The target is a ComF family protein from Coriobacteriales.

Target sequence: MEKDRSYLERALDALEETLWPTRCVGCDAVGELLCESCRSELPWIDQSRACPVCGAPYGRMVCTECKRDWPGDGVACALSYEGVARRIVTTYKDHHETRLAALIAQGLWKLLQELSETADAEGSPRLDLSSLDGIVVVPDTAEARTRRGFDHMELIGKHLSRLSGLPLFALLENRSTADLRHLGKEERARQMESAIACTQSTFGMRLLLVDDVITTGTTVKSCIRSLKAQGAPYVFTAAFARVW

Starting minibinder: MDSVTVEFEGFTFTFDHTPESEKFNQPKQALYKDPETGEDVIVLVSAKFGEDSATVYVRARAGDKTIVKRITIVN

Predicted structure:
């Protein structure tokens, strides 16, 4: 058998695991990337109570977050942006724990499957997965990509593409060269809308737009408008977490 | 591999190998009417390149029916 690893090789493997142990993103315990206890504490949004337009928790009947006037064909978010869910996102984006991309994609995939099995007020599924043609991720600014050292949504999109079987499309660019973090809400919206560009015709495409966190929805709305302006008849948006 | 060409229902789709095409499926589309049913058919063809290969996806949708075909081409 190809089992004859030397004692030294086995000792070096054990040392490597000891020096760089996997720690739970939720509680920092050694062992797993997300332990069973922290997994059970994930703040899943009850989709029967969430706003179907912007994904806000508890907005099903009346939503003060969006007033039902967001573009696109629906928004859903898997988790409230708090507790363990917030730690997953911040650790992924700010601490280069790229293994969390698969976990985030799994949370998104679970959301999508739930929506396909759940009826809306008219008795139709919230989302028909078989009708989607491809995945589009919200593009990072060049500044954000440089600061992080990787494109965090590309990696999430890669894993979601693998889980869903949907191709991952390159249809959006973020052409902003400015750091938008210092701007007020209204000015940020104007800059983001002008910076997001759809780079080709989307005629006839039914698209799944994916983001990690929705806060005000400024970026997501710009992406949706850009995709629809190029012809896409359908853009559904899914995000891992929702700030509200 | 520098490029891939796909012919489908009289349409020709050409994809060039670029750094972006190594990460994303590059889509192109065509719309035509099925000559037997009269239904509109949207065809999406995309390609993603590897080091010595390309994977081509063909997605055709007519009404509520979607057909998917995946073809891997190796040098």
């Amino acid at each position: 058998m190809e089992k004859d690893r030397s004692y030294l090789e086995r000792a070096l493997d054990a040392l490597e695991e000891t020096l760089w142990p996997t720690r739970c993103v939720g509680c920092d315990a050694v062992g797993e990337l997300l332990c069973e206890s922290c997994r059970s504490e994930l703040p899943w949004i009850d989709q029967s109570r969430a706003c179907p337009v912007c994904g806000a928790p508890y907005g099903r009947m009346v939503c003060t977050e969006c007033k039902r006037d967001w573009p696109g064909d629906g928004v859903a978010c898997a988790l409230s942006y708090e507790g363990v869910a917030r730690r997953i996102v911040t650790t992924y984006k700010d601490h280069h724990e790229t293994r969390l991309a698969a976990l985030i994609a799994q949370g998104l995939w679970k959301l999508l499957q739930e929506l396909s099995e759940t009826a809306d007020a008219e008795g139709s599924p919230r989302l028909d997965l078989s009708s989607l043609d491809g995945i589009v991720v919200v593009p990072d600014t060049a500044e954000a990509r440089t600061r992080r050292g990787f494109d965090h949504m590309e990696l999430i999109g890669k894993h979601l593409s693998r889980l869903s079987g949907l191709p991952l499309f390159a249809l959006l660019e973020n052409r902003s060269t400015a750091d938008l973090r210092h701007l007020g809400k209204e000015e940020r919206a104007r800059q983001m809308e002008s910076a997001i560009a759809c780079t080709q015709s989307t005629f006839g495409m039914r698209l799944l737009l994916v983001d990690d966190v929705i806060t005000t929805g400024t970026t997501v709305k710009s992406c949706i408008r850009s995709l629809k302006a190029q012809g896409a008849p359908y853009v559904f948006t899914a995000a891992f977490a929702r700030v509200w | 591999m520098d490029s891939v060409t796909v012919e489908f229902e009289g349409f020709t789709f050409t994809f060039d190998h670029t750094p972006e095409s190594e990460k994303f499926n590059q889509p192109k589309q065509a719309l035509y009417k099925d000559p037997e049913t009269g239904e509109d058919v949207i065809v999406l063809v995309s390609a993603k390149f590897g080091e010595d290969s390309a994977t081509v996806y063909v997605r055709a949708r007519a009404g509520d029916k979607t057909i998917v075909k995946r073809i891997t081409i190796v040098n």

Every structure and every effect on binding described here comes from computation, and none has been measured.

The first step is R59Q. In the starting design, our template for now, the binder's R59 reaches out from strand 5 to form a salt bridge with the target's D133 and a hydrogen bond to the backbone of its L132. Under R59Q, predicted affinity goes down sharply. The variant has no reliable placement on the target, so there are no new contacts to inspect. Glutamine can still donate hydrogen bonds, but it is shorter and neutral, which suggests that D133 needs a positive partner here. The template keeps R59.

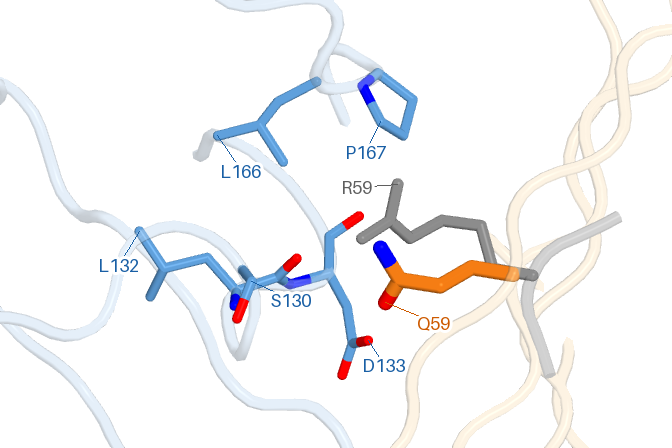
R59Q laid onto the template's pose near the target's S130, L132 and D133, with the old side chain in gray, the new one in orange and target residues in blue. Only one of the repeated predictions is pictured each time, with dashes for its possible hydrogen bonds; only those that persist from model to model count as bonds in the text.

Next comes I42V, on strand 4, where the binder's isoleucine rests against the target's G204. Where this swap is made, modelled affinity is preserved. Valine touches both F203 and G204 on the target, while elsewhere the binder's P27 loses touch with the target's L171. Both side chains are branched and nonpolar, and the site apparently tolerates one carbon fewer. With nothing gained, I42 stays.

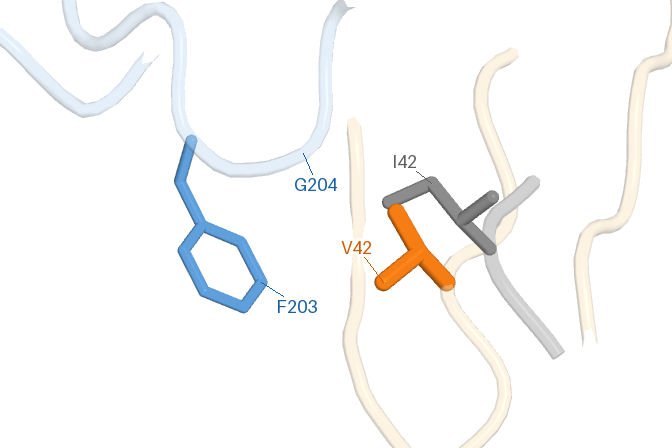
I42V beside the target's F203 and G204.

I42E puts an acid at that same spot against the target's G204. The prediction flags a large affinity loss, and no dependable complex emerges. A carboxylate pays heavily for shedding water, and the target's F203 and G204 offer no positive charge in return. The nearby D133 may repel it as well. The swap is dropped.

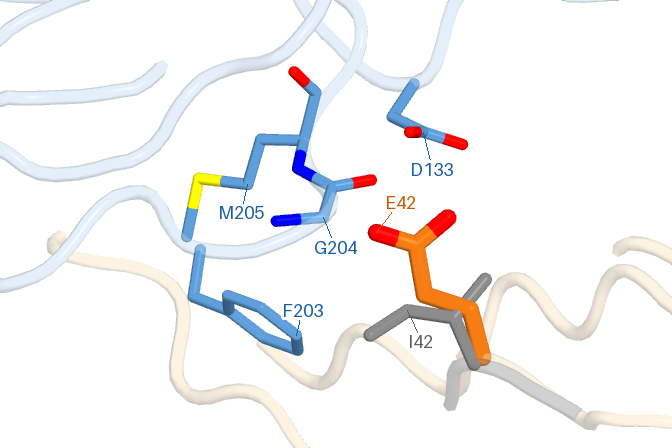
I42E overlaid on the template's pose, with the target's D133, F203, G204 and M205.

Q29L moves to strand 3, where the binder's glutamine hydrogen-bonds to the backbone of the target's S201 and F203. According to the prediction, the swap makes the binder worse at holding the target. Leucine leans on F203 but has no polar atoms with which to replace those bonds. Exposed backbone in a loop needs hydrogen-bond partners, and a greasy contact seems a poor substitute. Q29 remains.

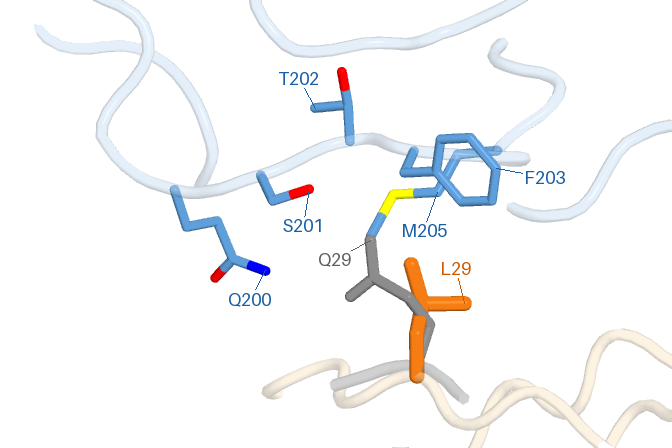
Q29L next to the target loop containing S201, T202 and F203.

V58L changes a strand 5 residue that has no lasting contact with the target. Swapped into the template, it boosts predicted binding. Leucine makes no steady contact either, so the interface does not explain the gain. Neighboring side chains on a strand point to opposite faces, so L58 may fill space inside the binder and steady the strand that carries R59, but that is a guess. V58L joins the template.

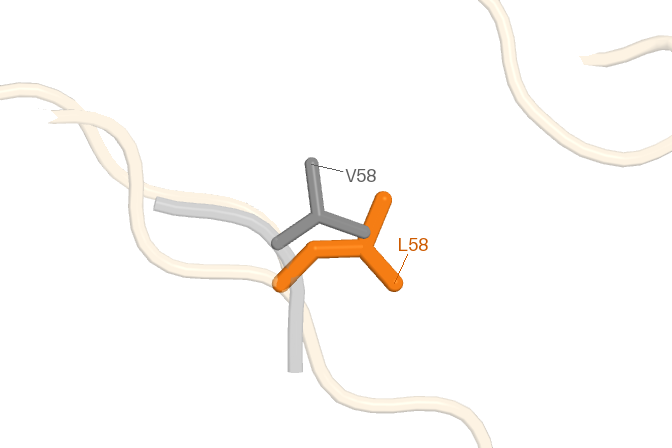
V58L, with no target residue close enough to be drawn.

Further along strand 5 is R61E. The binder's R61 forms its own salt bridge with the target's D133 and hydrogen-bonds to the backbone of G204. With this swap, the binder is expected to bind far worse, and its position on the target becomes uncertain. Reversing the charge would turn attraction to D133 into repulsion, and glutamate cannot donate a hydrogen bond to a backbone carbonyl. The template is unchanged.

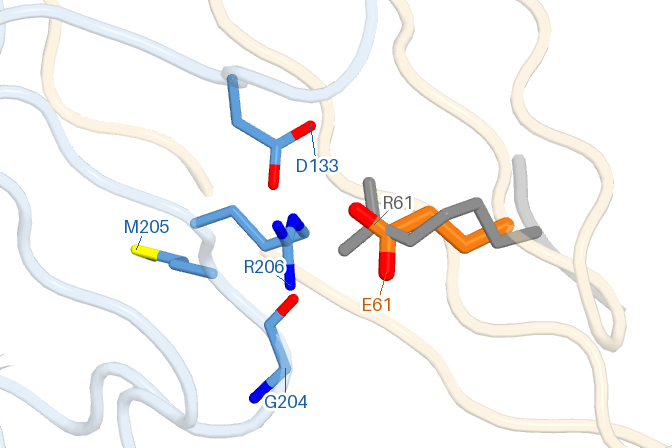
R61E placed on the template's pose among the target's D133, G204, M205 and R206.

P27L tests a well-connected residue on strand 3. The binder's proline nestles against the target's F169, L171, Q200 and M205, and its backbone hydrogen-bonds to Q200. Under P27L, computed affinity holds steady. Leucine retains F169 and M205 but gives up L171 and Q200, and the binder's L44 loses its contact with F169. The nonpolar cover over F169 and M205 may be what counts most, with the proline ring itself dispensable. The template keeps P27.

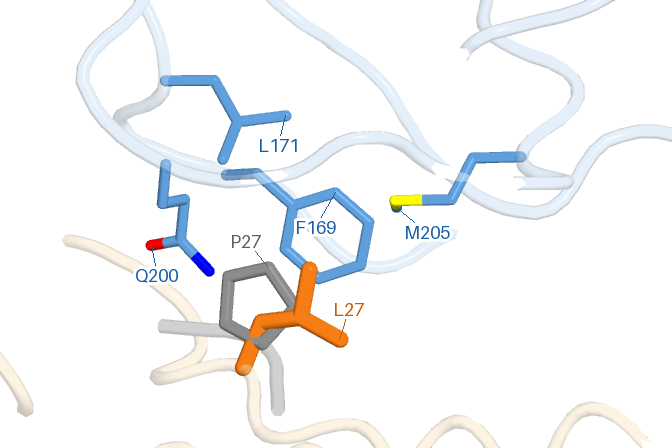
P27L with the target's F169, L171, Q200 and M205.

The next step pairs two swaps, E20T+Y57K. The binder's E20, in helix 1, only grazes the target's A170, while Y57, on strand 5, lies against the target's P167. Where both are made, predicted affinity falls a long way, and no convincing binding arrangement is found. Aromatic rings sit well on proline, so losing the tyrosine is a plausible cause, though threonine could also unsettle the helix. The effects cannot be separated, and neither swap is kept.

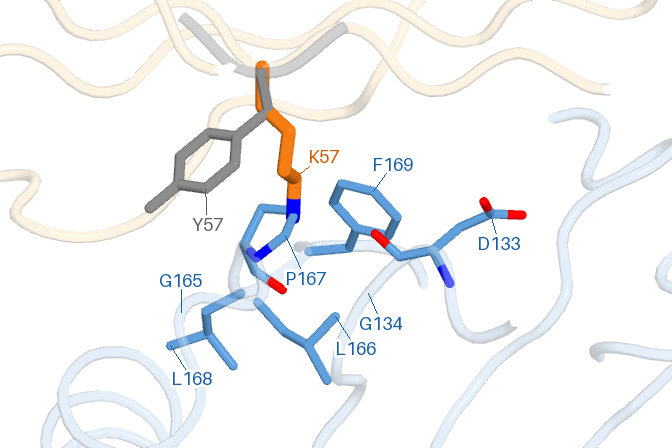
Y57K, from E20T+Y57K, laid onto the template's pose near the target's G165, L166, P167 and F169.

P27T+R59H is another pair. The binder's P27 covers the patch around the target's F169 and M205, and R59 pairs with D133 while bonding to the backbone of S130 and L132. The forecast is a steep loss of affinity, with no trustworthy pose. Histidine is short and mostly uncharged at neutral pH, so it may fall short much as glutamine does. Threonine also brings a hydroxyl onto a nonpolar patch, so either swap could be responsible. Both are discarded.

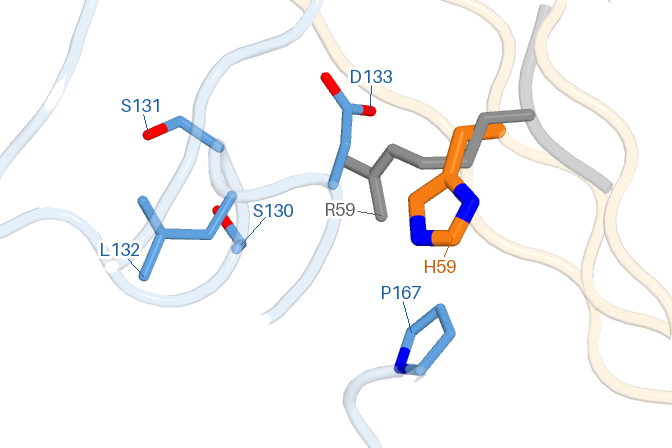
R59H, from P27T+R59H, near the target's S130, S131, L132 and D133.

L44A trims a strand 4 leucine that touches the target's D133, F169 and M205. According to the prediction, this leaves the binder much worse at holding the target. The variant cannot be placed with any certainty. A lone methyl group probably leaves a hollow between the charged contacts at D133 and the nonpolar patch beside them. L44 stays.

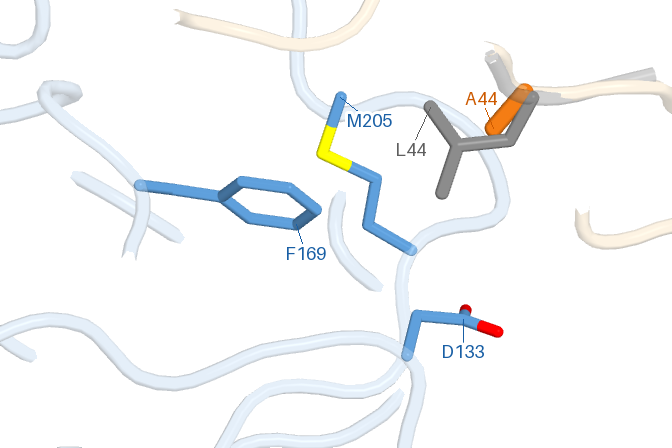
L44A superimposed on the template's pose, facing the target's D133, F169 and M205.

Q29M returns to the binder's glutamine that bonds to the target's S201 and the backbone of F203. Introduced into the template, it impairs modelled binding. Methionine lies against F203, as leucine does, and the hydrogen bonds again disappear. Since it has roughly glutamine's reach and flexibility, the missing amide looks like the problem. The swap is not taken.

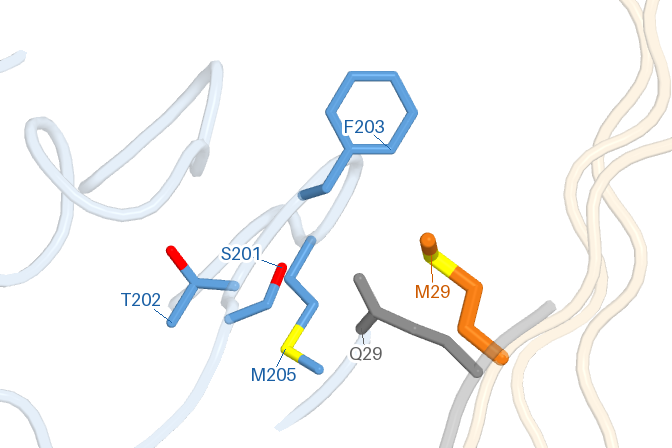
Q29M beside the target's S201, T202, F203 and M205.

L44I keeps the size of the binder's leucine, which meets the target's D133, F169 and M205, but moves its branch point. With L44I, the binder ends up binding better in the prediction. Isoleucine holds on to D133 and M205 and no longer touches F169, so added contact is not the explanation. Side chains that branch close to the backbone favor strands, and this one may firm up strand 4 while supplying the bulk that alanine lacks. L44I enters the template.

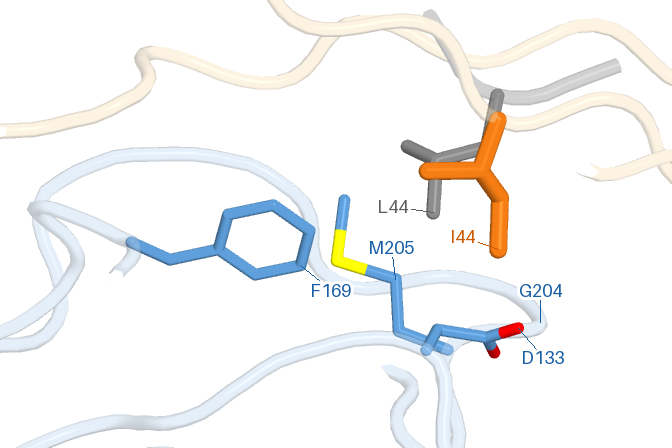
L44I with the target's D133, F169, G204 and M205.

Q29E turns the binder's amide into an acid of nearly the same shape, at the point where it bonds to the target's S201 and F203. Under this swap, expected affinity drops heavily, and the model settles on no credible complex. Glutamine can donate hydrogen bonds to backbone carbonyls, whereas glutamate would face them with a negative charge. A need for a donor fits all three replacements, and the unwelcome charge could explain why this one fares worst. Q29 is retained.

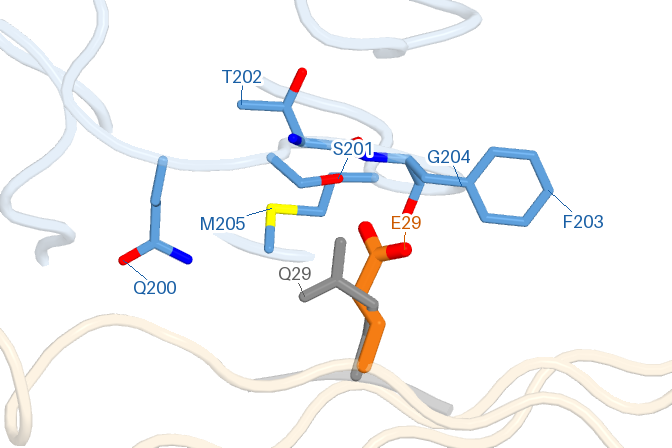
Q29E set onto the template's pose along the target's Q200 to M205.

N25A shortens a residue in the binder's loop after helix 1. The asparagine touches the target's P167 and F169, pairs backbone to backbone with L168 and A170, and makes a further hydrogen bond to the L168 backbone. Where N25A is made, predicted affinity climbs. Alanine keeps only the backbone pairing with L168. Nearby, the binder's Q26 gains contact with the target's A170, and its K23 stops pressing on the target's E154. The contacts do not readily account for the improvement, although a small side chain may let the loop settle more comfortably. A25 is carried forward.

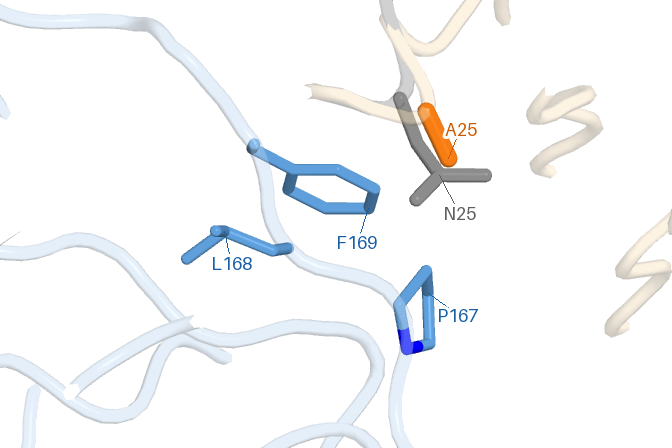
N25A against the target's P167, L168 and F169.

Y57W enlarges the binder's aromatic ring that sits on the target's P167. The prediction flags little or no change in affinity. Tryptophan touches both L166 and P167 and adds a hydrogen bond to the target's G165 backbone, while the binder's A25 also picks up P167. The site evidently has room for a bigger ring, but the extra contacts bring no clear benefit. The template keeps Y57 at this step.

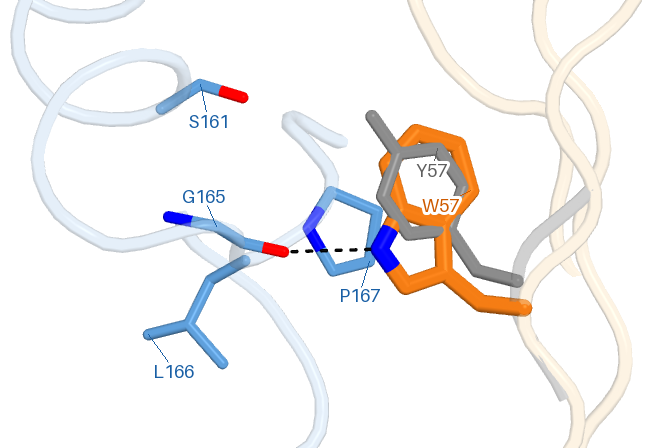
Y57W near the target's G165, L166 and P167.

Y57W+R59K combines that swap over the target's P167 with a change to the binder's arginine that engages D133 and the backbone of S130 and L132. According to the prediction, the pair makes the binder better at holding the target. W57 again sits on P167 and bonds to G165. K59 preserves the salt bridge and backbone hydrogen bonds, with less packing against D133. Elsewhere, the binder's A25 gains the target's P167 and F169, and its S46 gains F169. The binder's K23 loses its salt bridge to E154, and Q26 lets go of A170.

Because Y57W alone changes little, R59K appears to tip the balance, though it is never tested without the tryptophan. Lysine offers the positive charge and reach that glutamine and histidine lack, and its slimmer tip may fit more easily than arginine's. Both swaps go into the template.

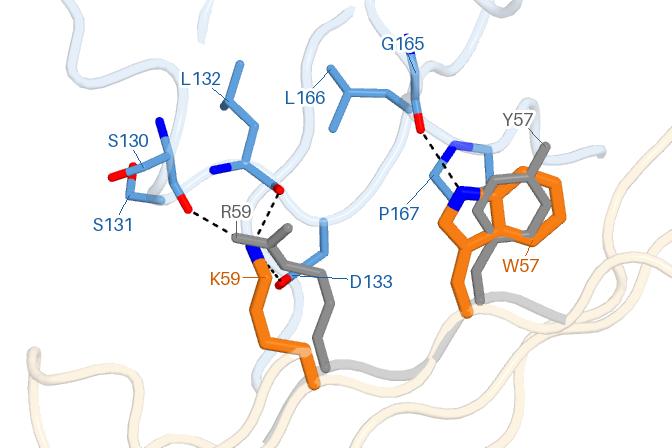
Y57W+R59K with the target's S130, L132, D133, G165 and P167.

R61S replaces the binder's arginine that bridges to the target's D133, bonds to the G204 backbone and lies against R206 despite their like charges. Swapped into the template, it severely impairs computed binding. Serine has no sustained contact with the target. Other binder residues pick up contacts, K23 with the target's E154, L31 with F203 and K59 with the S131 backbone, but these do not make up the loss. Serine brings no repulsive charge, so this result suggests that arginine's own bonds matter, and that they outweigh any cost of sitting near R206. R61 stays.

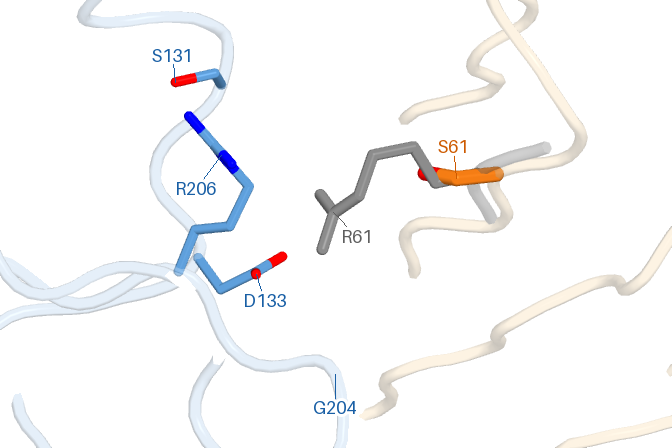
R61S with the target's S131, D133, G204 and R206.

The best design overall is therefore the starting binder with N25A+L44I+Y57W+V58L+R59K. It is predicted to bind far better than the start, and its interface is modelled with confidence.

Final sequence: MDSVTVEFEGFTFTFDHTPESEKFAQPKQALYKDPETGEDVIVIVSAKFGEDSATVWLKARAGDKTIVKRITIVN

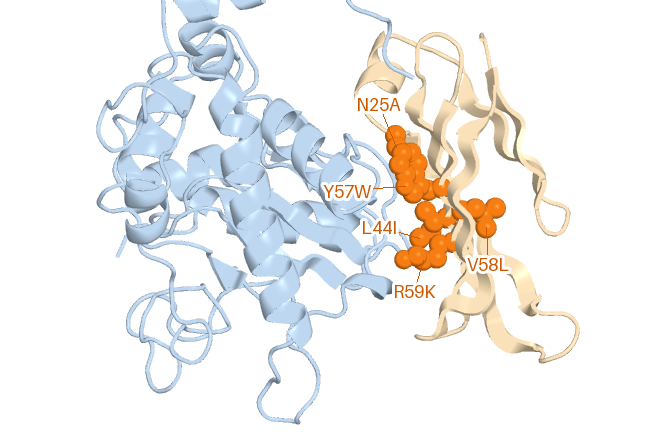
The final complex, with the target in pale blue, the binder in pale orange and the side chains that differ from the start as orange spheres.

For this target, the predictions favor long, positive side chains at binder positions 59 and 61, both paired with the target's D133 and bonded to nearby backbone. Lysine or arginine serves at 59, and arginine at 61. They also favor glutamine at binder position 29, probably as a hydrogen-bond donor to the target's S201 and F203.

The nonpolar contacts allow more choice. The models prefer isoleucine at binder position 44, against the target's M205 and D133. They accept isoleucine or valine at 42 beside G204, proline or leucine at 27 over F169 and M205, and tyrosine or tryptophan at 57 on P167. Alanine is favored at 25, where the binder's backbone pairs with the target's L168, and leucine at 58, away from the interface. In the final model, the binder's F24 also lies against the target's E154 and L168 to A170, and its D64 forms a salt bridge with R206, though neither is tested by a swap.

The changes the predictions disfavor are acids at binder positions 29, 42 and 61, loss of the positive charge at 59 or 61, a greasy replacement for Q29, and a side chain too small to fill position 44.